# Editing an antibody Fv against ferrous iron transport protein A

The target was ferrous iron transport protein A, a small protein associated with bacterial iron uptake. Its site spanned several strands and the neighbouring helices, mixing hydrophobic and charged side chains.

Target sequence: MTLRDIKIGGKCKISCIKLRDDTARRLEMLGLTQKTPVQLLNKKKSGAVIVKVRGTRFAFGREIAEGIEVSED

Starting Fv: VH: QVQLPESGPRLVKPSETLSLTCSVSGESISSGDHNYTWIRQHPGKGLEWIGNILSPRFIDYSPSLKTRLTISIDTSKNQFYLRLNSATAADTAVYYCARSGITLDDKSNDLTRNVVWGQGTTVTVSS VL: DIVMTQSPLSLPVTPGEPASISCRSSQSLLVSSRIAALDWYLQKPGQSPQLLIYLLSNRASGVPDRFSGSGSGTYFTLKISRVEAEDVGVYYCMQTLEDPHTFGQGTKVEIK

HC and LC mark the binder's heavy and light chains, each numbered sequentially. All structures and binding outcomes were computed, and none was measured.

## Round 1: HC D60N

HC D60, in CDR-H2, formed salt bridges with target K52 and R57. Predicted engagement of the target waned with D60N, so the starting design stayed. The asparagine only grazed target K52. Since it is similar in size to aspartate, the missing negative charge was the likely cause.

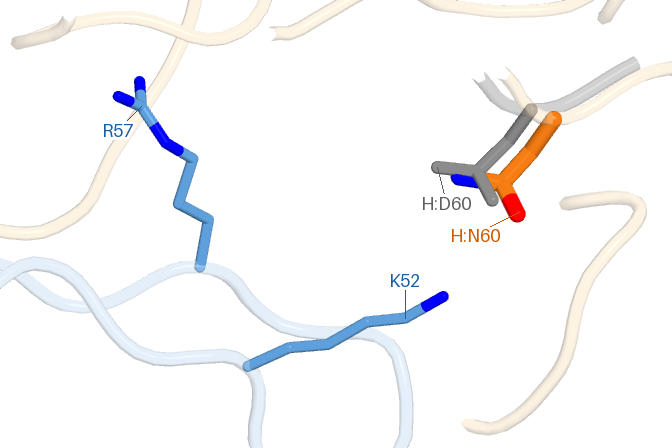
HC D60N beside target K52 and R57, with the old side chain gray, the new one orange and target residues blue. Only one of the repeated predictions is pictured each time, with dashes for its possible hydrogen bonds; a bond that most other predictions lack is treated as absent in the text.

## Round 2: HC I102L/L104I and LC V31I/H101Y

In CDR-H3, HC I102 lay against target T56 and F58, with backbone hydrogen bonds to R57 and A59, while HC L104 nestled among target R26, L27, F60 and I64. LC V31 touched target R54, and LC H101 hydrogen-bonded to target G55 and R57.

Against the running best, this set likely lost on binding. HC L102 gave up target T56 and R57, HC I104 traded R26 and L27 for L30, and LC I31 moved to G31. LC Y101 kept the histidine's bonds, but LC D99 lost its salt bridge to target R57. No single edit could be blamed.

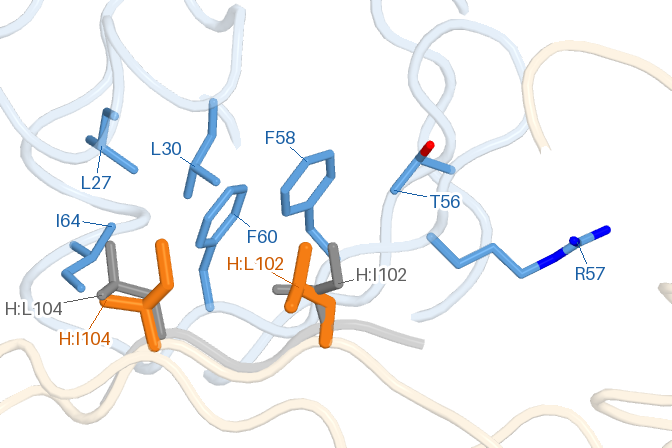
HC L104I and I102L near target L27, L30, T56, R57, F58, F60 and I64.

## Round 3: HC I102L/N114T

The edit at HC I102, beside target T56 to A59, returned with one at HC N114, which had no lasting target contact. The pair was predicted to enhance affinity and became the running best. HC L102 held only target F58 and A59, and HC T114 stayed off the target, so contacts did not explain the gain. It did suggest that I102L alone had not sunk round 2.

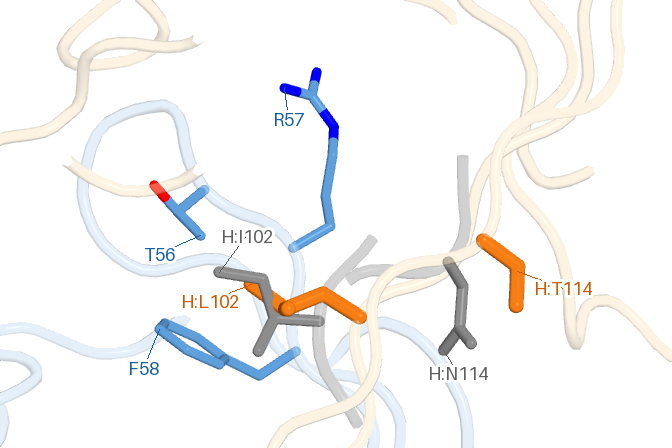
HC I102L and N114T, with target T56, R57 and F58.

## Round 4: HC L111Y

HC L111 rested against target L30. The model suggested that L111Y left affinity far lower than before, and it was dropped. Tyrosine reached target F60 as well as L30, but HC L104 lost target R26 and HC D60 lost its salt bridge to target R57. Despite new polar contacts elsewhere, the larger ring probably disturbed the fit.

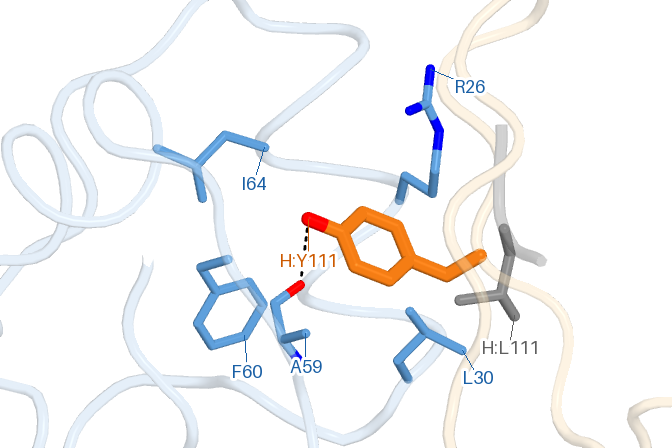
HC L111Y among target R26, L30, A59, F60 and I64.

## Round 5: HC G101Y/S108T/N109G and LC I35T

HC G101 and S108 had no stable contacts. HC N109 touched target T23 and hydrogen-bonded to D22 and R26, while LC I35 leaned on target M29.

Predicted engagement intensified greatly, and all these edits were carried forward. HC Y101 met target A59, the backbones of HC T108 and G109 bonded to target R26, and LC T35 bonded to the backbone of target M29. HC T103 also took over a hydrogen bond to target A59 from HC L104. The added packing and polar contacts may both have helped, but no edit was isolated.

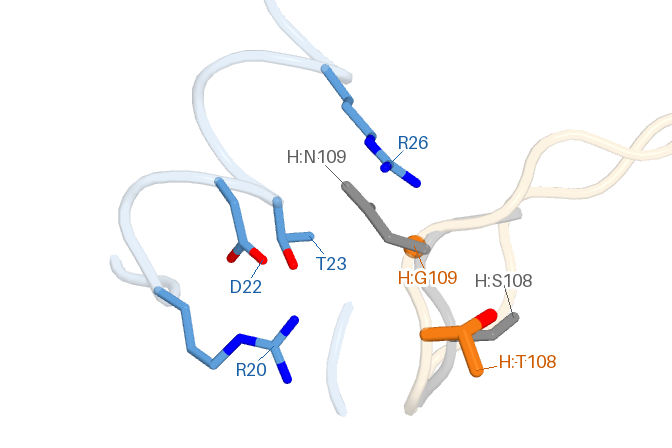
HC N109G and S108T near target R20, D22, T23 and R26.

## Round 6: HC R113K

HC R113 had no persistent contact with the target. R113K likely won on binding and became the running best. Lysine also stayed clear of the target, yet backbone hydrogen bonds appeared from HC S31 to target K44 and from LC T96 to target T56. Any benefit was presumably indirect, perhaps through the shape of CDR-H3.

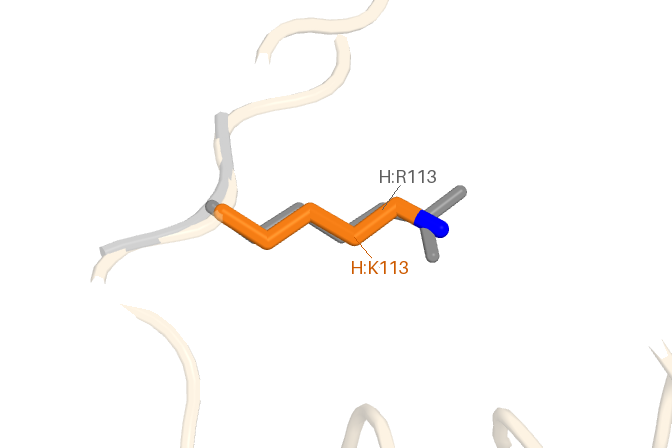
HC R113K, with no target residue close enough to draw.

## Round 7: HC S31V/R57Q/L102N and LC S32D

The HC S31 backbone bonded to target N42 and K44, HC R57 bonded to the backbone of target I8, and HC L102 lay on target F58. LC S32 bonded to the backbone of target M29.

The combination was predicted to reduce affinity sharply and was discarded. HC V31 only brushed target N42, HC Q57 disengaged, and LC D32 touched target M29 without the bond. HC N102 added a bond to the backbone of target R57, apparently too little to offset these losses.

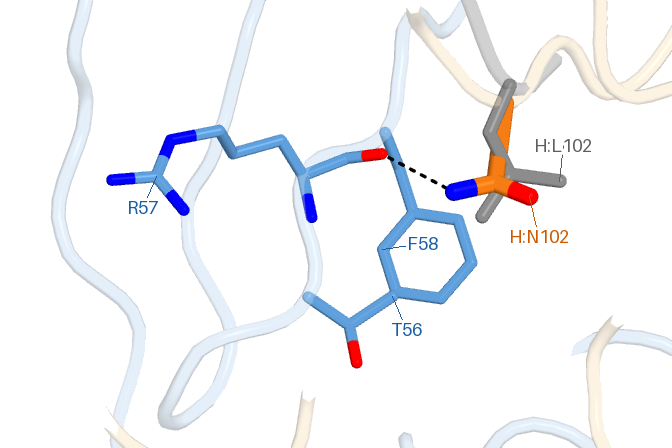
HC L102N beside target T56, R57 and F58.

## Round 8: HC K107R and LC V31L/L55R/D99T

The HC K107 backbone bonded to target R20. LC V31 contacted target L30 and G31, LC L55 skimmed target L30, and LC D99 paired with target K52 and R57.

The model suggested far lower affinity, so the running best stayed. No reliable binding arrangement emerged, leaving no contacts to interpret. Removing an acid and adding an arginine plausibly suited this basic surface poorly.

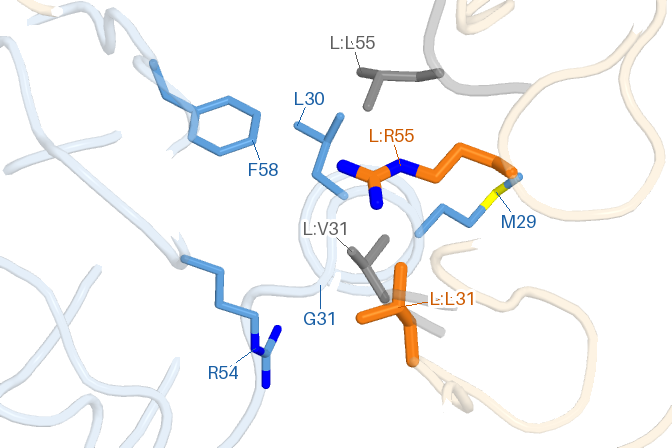
LC V31L and L55R near target M29, L30, G31, R54 and F58.

## Round 9: HC G32D/D105E/G109Y and LC E98Q

The backbones of HC G32 and G109 bonded to target N42 and R26, respectively. HC D105 grazed target I64, and LC E98 grazed target G55.

Predicted engagement waned steeply, and the set was dropped. The edited positions kept their contacts, with HC Y109 adding target T23 and I64. However, HC S31 lost its bonds to target N42 and K44. Replacing the adjacent glycine may have strained CDR-H1, though that edit was never tested alone.

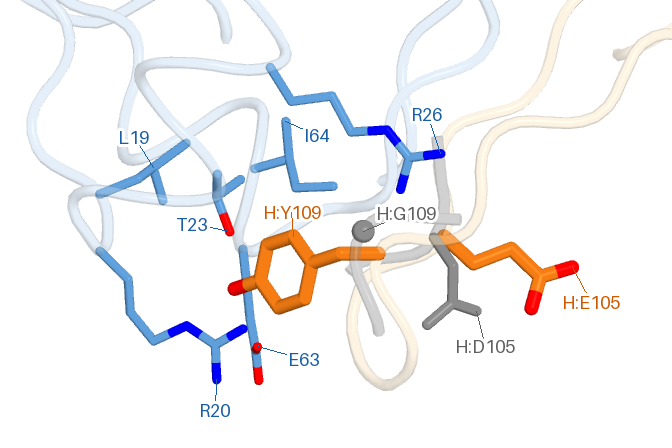
HC G109Y and D105E near target R20, T23, R26, E63 and I64.

## Round 10: HC T103I

HC T103 sat against target A59 and hydrogen-bonded to its backbone. Against the running best, T103I likely tied on binding and was not kept. Isoleucine preserved the packing but lost the bond. HC L104 regained its backbone bond to target A59, which may have compensated.

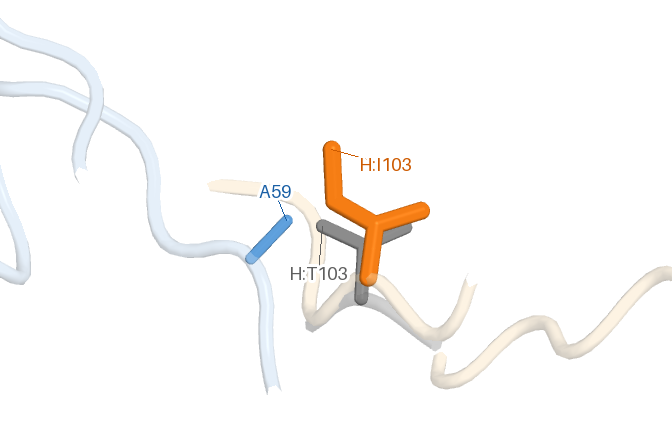
HC T103I beside target A59.

## Round 11: HC F58M/L102V and LC V31L/D99G

HC F58 covered target I8, G9 and L41, while HC L102 touched target F58 and A59. LC V31 met target L30 and G31, and LC D99 bridged to target K52 and R57.

These edits were predicted to be strongly affinity-reducing and were discarded. The model found no trustworthy placement for the Fv. As in round 8, LC V31L accompanied the loss of LC D99, so either could have contributed, as could the HC edits.

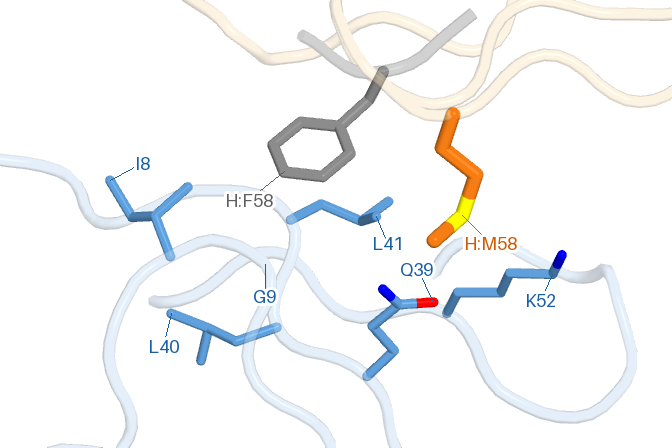
HC F58M near target I8, G9, Q39, L40, L41 and K52.

## Round 12: HC F58I/L104I/L111N and LC D99S

HC F58 lay over target I8, G9 and L41, HC L104 among target R26, L27, F60 and I64, and HC L111 against target L30. LC D99 held its salt bridges.

The model put affinity far below that of the running best, which stayed. The Fv shifted: HC I58 kept only target L41, HC I104 touched L30 and F60, and HC N111 remained at L30. LC S99 disengaged. Weakening hydrophobic and charged anchors together probably let the binder slide.

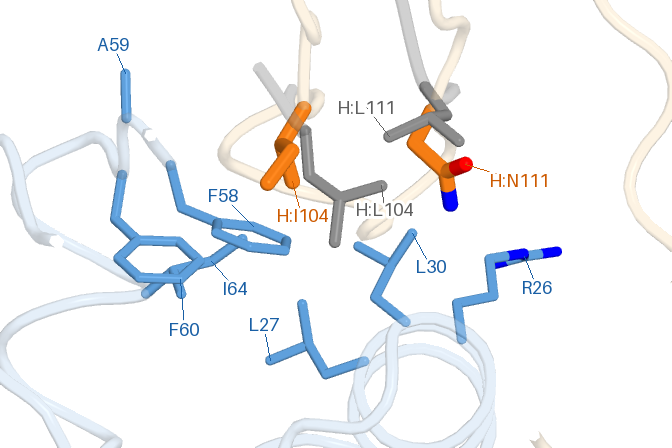
HC L104I and L111N near target R26, L27, L30, F60 and I64.

## Round 13: HC L104V and LC D99I

HC L104 again started in its hydrophobic patch, and LC D99 beside target K52 and R57. Predicted engagement waned, and the pair was dropped. The shorter valine kept target L27, F60 and I64 but lost R26, while LC I99 made no lasting contact. The lost salt bridges were a plausible cause, though reduced packing could also have mattered.

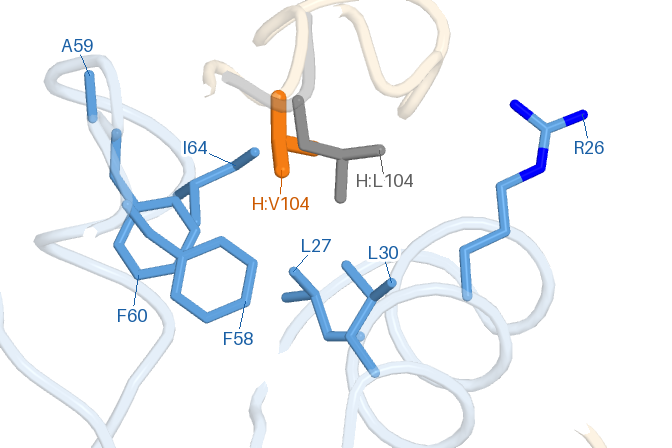
HC L104V among target R26, L27, L30, F60 and I64.

## Round 14: HC S31D/F58P

HC S31 bonded through its backbone to target N42 and K44, and HC F58 covered target I8, G9 and L41. The pair likely tied on binding and was not adopted. HC D31 kept the bond to target K44, while HC P58 left the surface. Either the ring was dispensable or new contacts, such as HC L54 against target N42, made up for it.

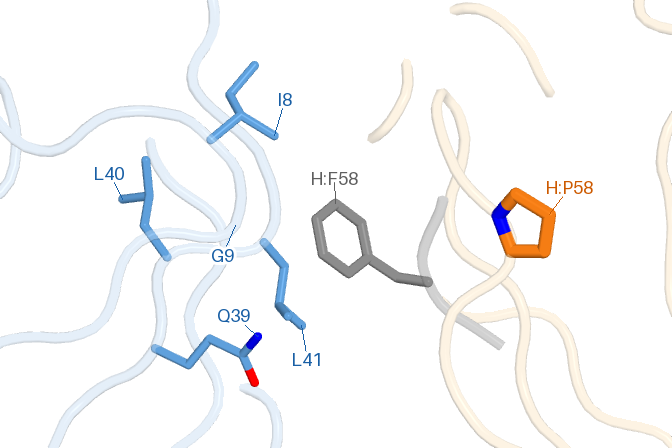
HC F58P near target I8, G9, Q39, L40 and L41.

## Round 15: HC G109K

HC G109 bonded through its backbone to target R26. G109K was predicted to be roughly affinity-neutral, so glycine stayed. Lysine kept that bond, touched target T23 and formed a salt bridge with target E63. The added contacts brought no clear gain, perhaps because ordering and desolvating a flexible lysine carries a cost.

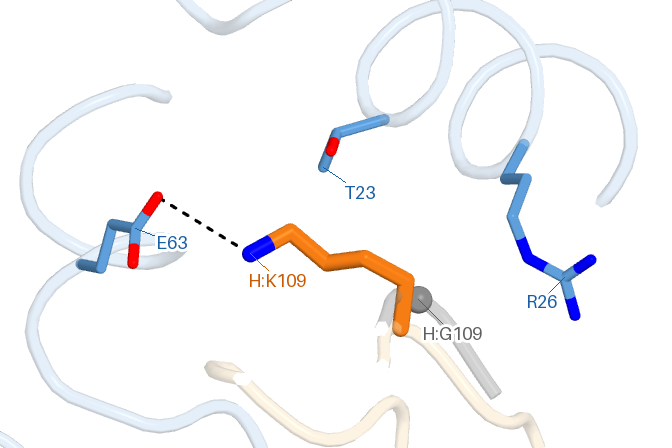
HC G109K beside target T23, R26 and E63.

## The overall best design

The round 6 design finished best, carrying HC G101Y/I102L/S108T/N109G/R113K/N114T and LC I35T. It was predicted to bind far better than the start, with a confidently modelled interface.

Final Fv: VH: QVQLPESGPRLVKPSETLSLTCSVSGESISSGDHNYTWIRQHPGKGLEWIGNILSPRFIDYSPSLKTRLTISIDTSKNQFYLRLNSATAADTAVYYCARSYLTLDDKTGDLTKTVVWGQGTTVTVSS VL: DIVMTQSPLSLPVTPGEPASISCRSSQSLLVSSRTAALDWYLQKPGQSPQLLIYLLSNRASGVPDRFSGSGSGTYFTLKISRVEAEDVGVYYCMQTLEDPHTFGQGTKVEIK

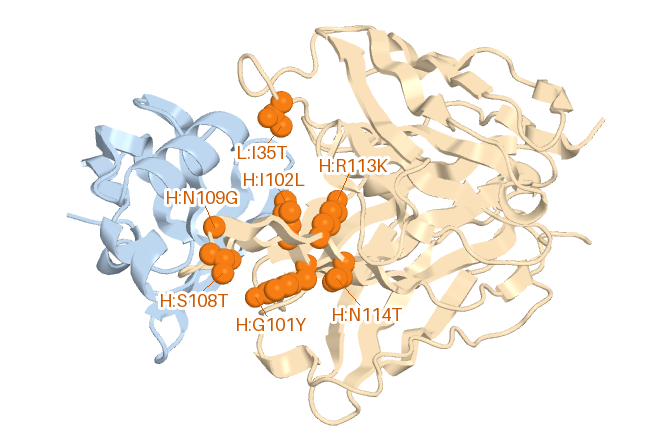
The final complex, with the target pale blue, the binder pale orange and side chains that differ from the start as orange spheres.

## What this target wants from a binder

The predictions favored acids at HC 60 and LC 99, facing target K52 and R57. HC D60 was tested directly, while every variant lacking LC D99 fared worse but carried other edits too.

They also favored leucine at HC 104, against target L27, F60 and I64, and at HC 111, against target L30. Tyrosine at HC 111 is best avoided, as, less certainly, are β-branched residues at HC 104.

The best model paired the CDR-H3 backbone with target A59, set HC Y101 and L102 against target A59 and F58, and bonded small hydroxyl residues at LC 32 and 35 to the backbone of target M29. Variants that lost CDR-H1's backbone bonds to target N42 and K44 together fared poorly. HC 103 and 109 were more forgiving, as was HC 58 alongside S31D, and extra contacts alone did not reliably improve predicted binding.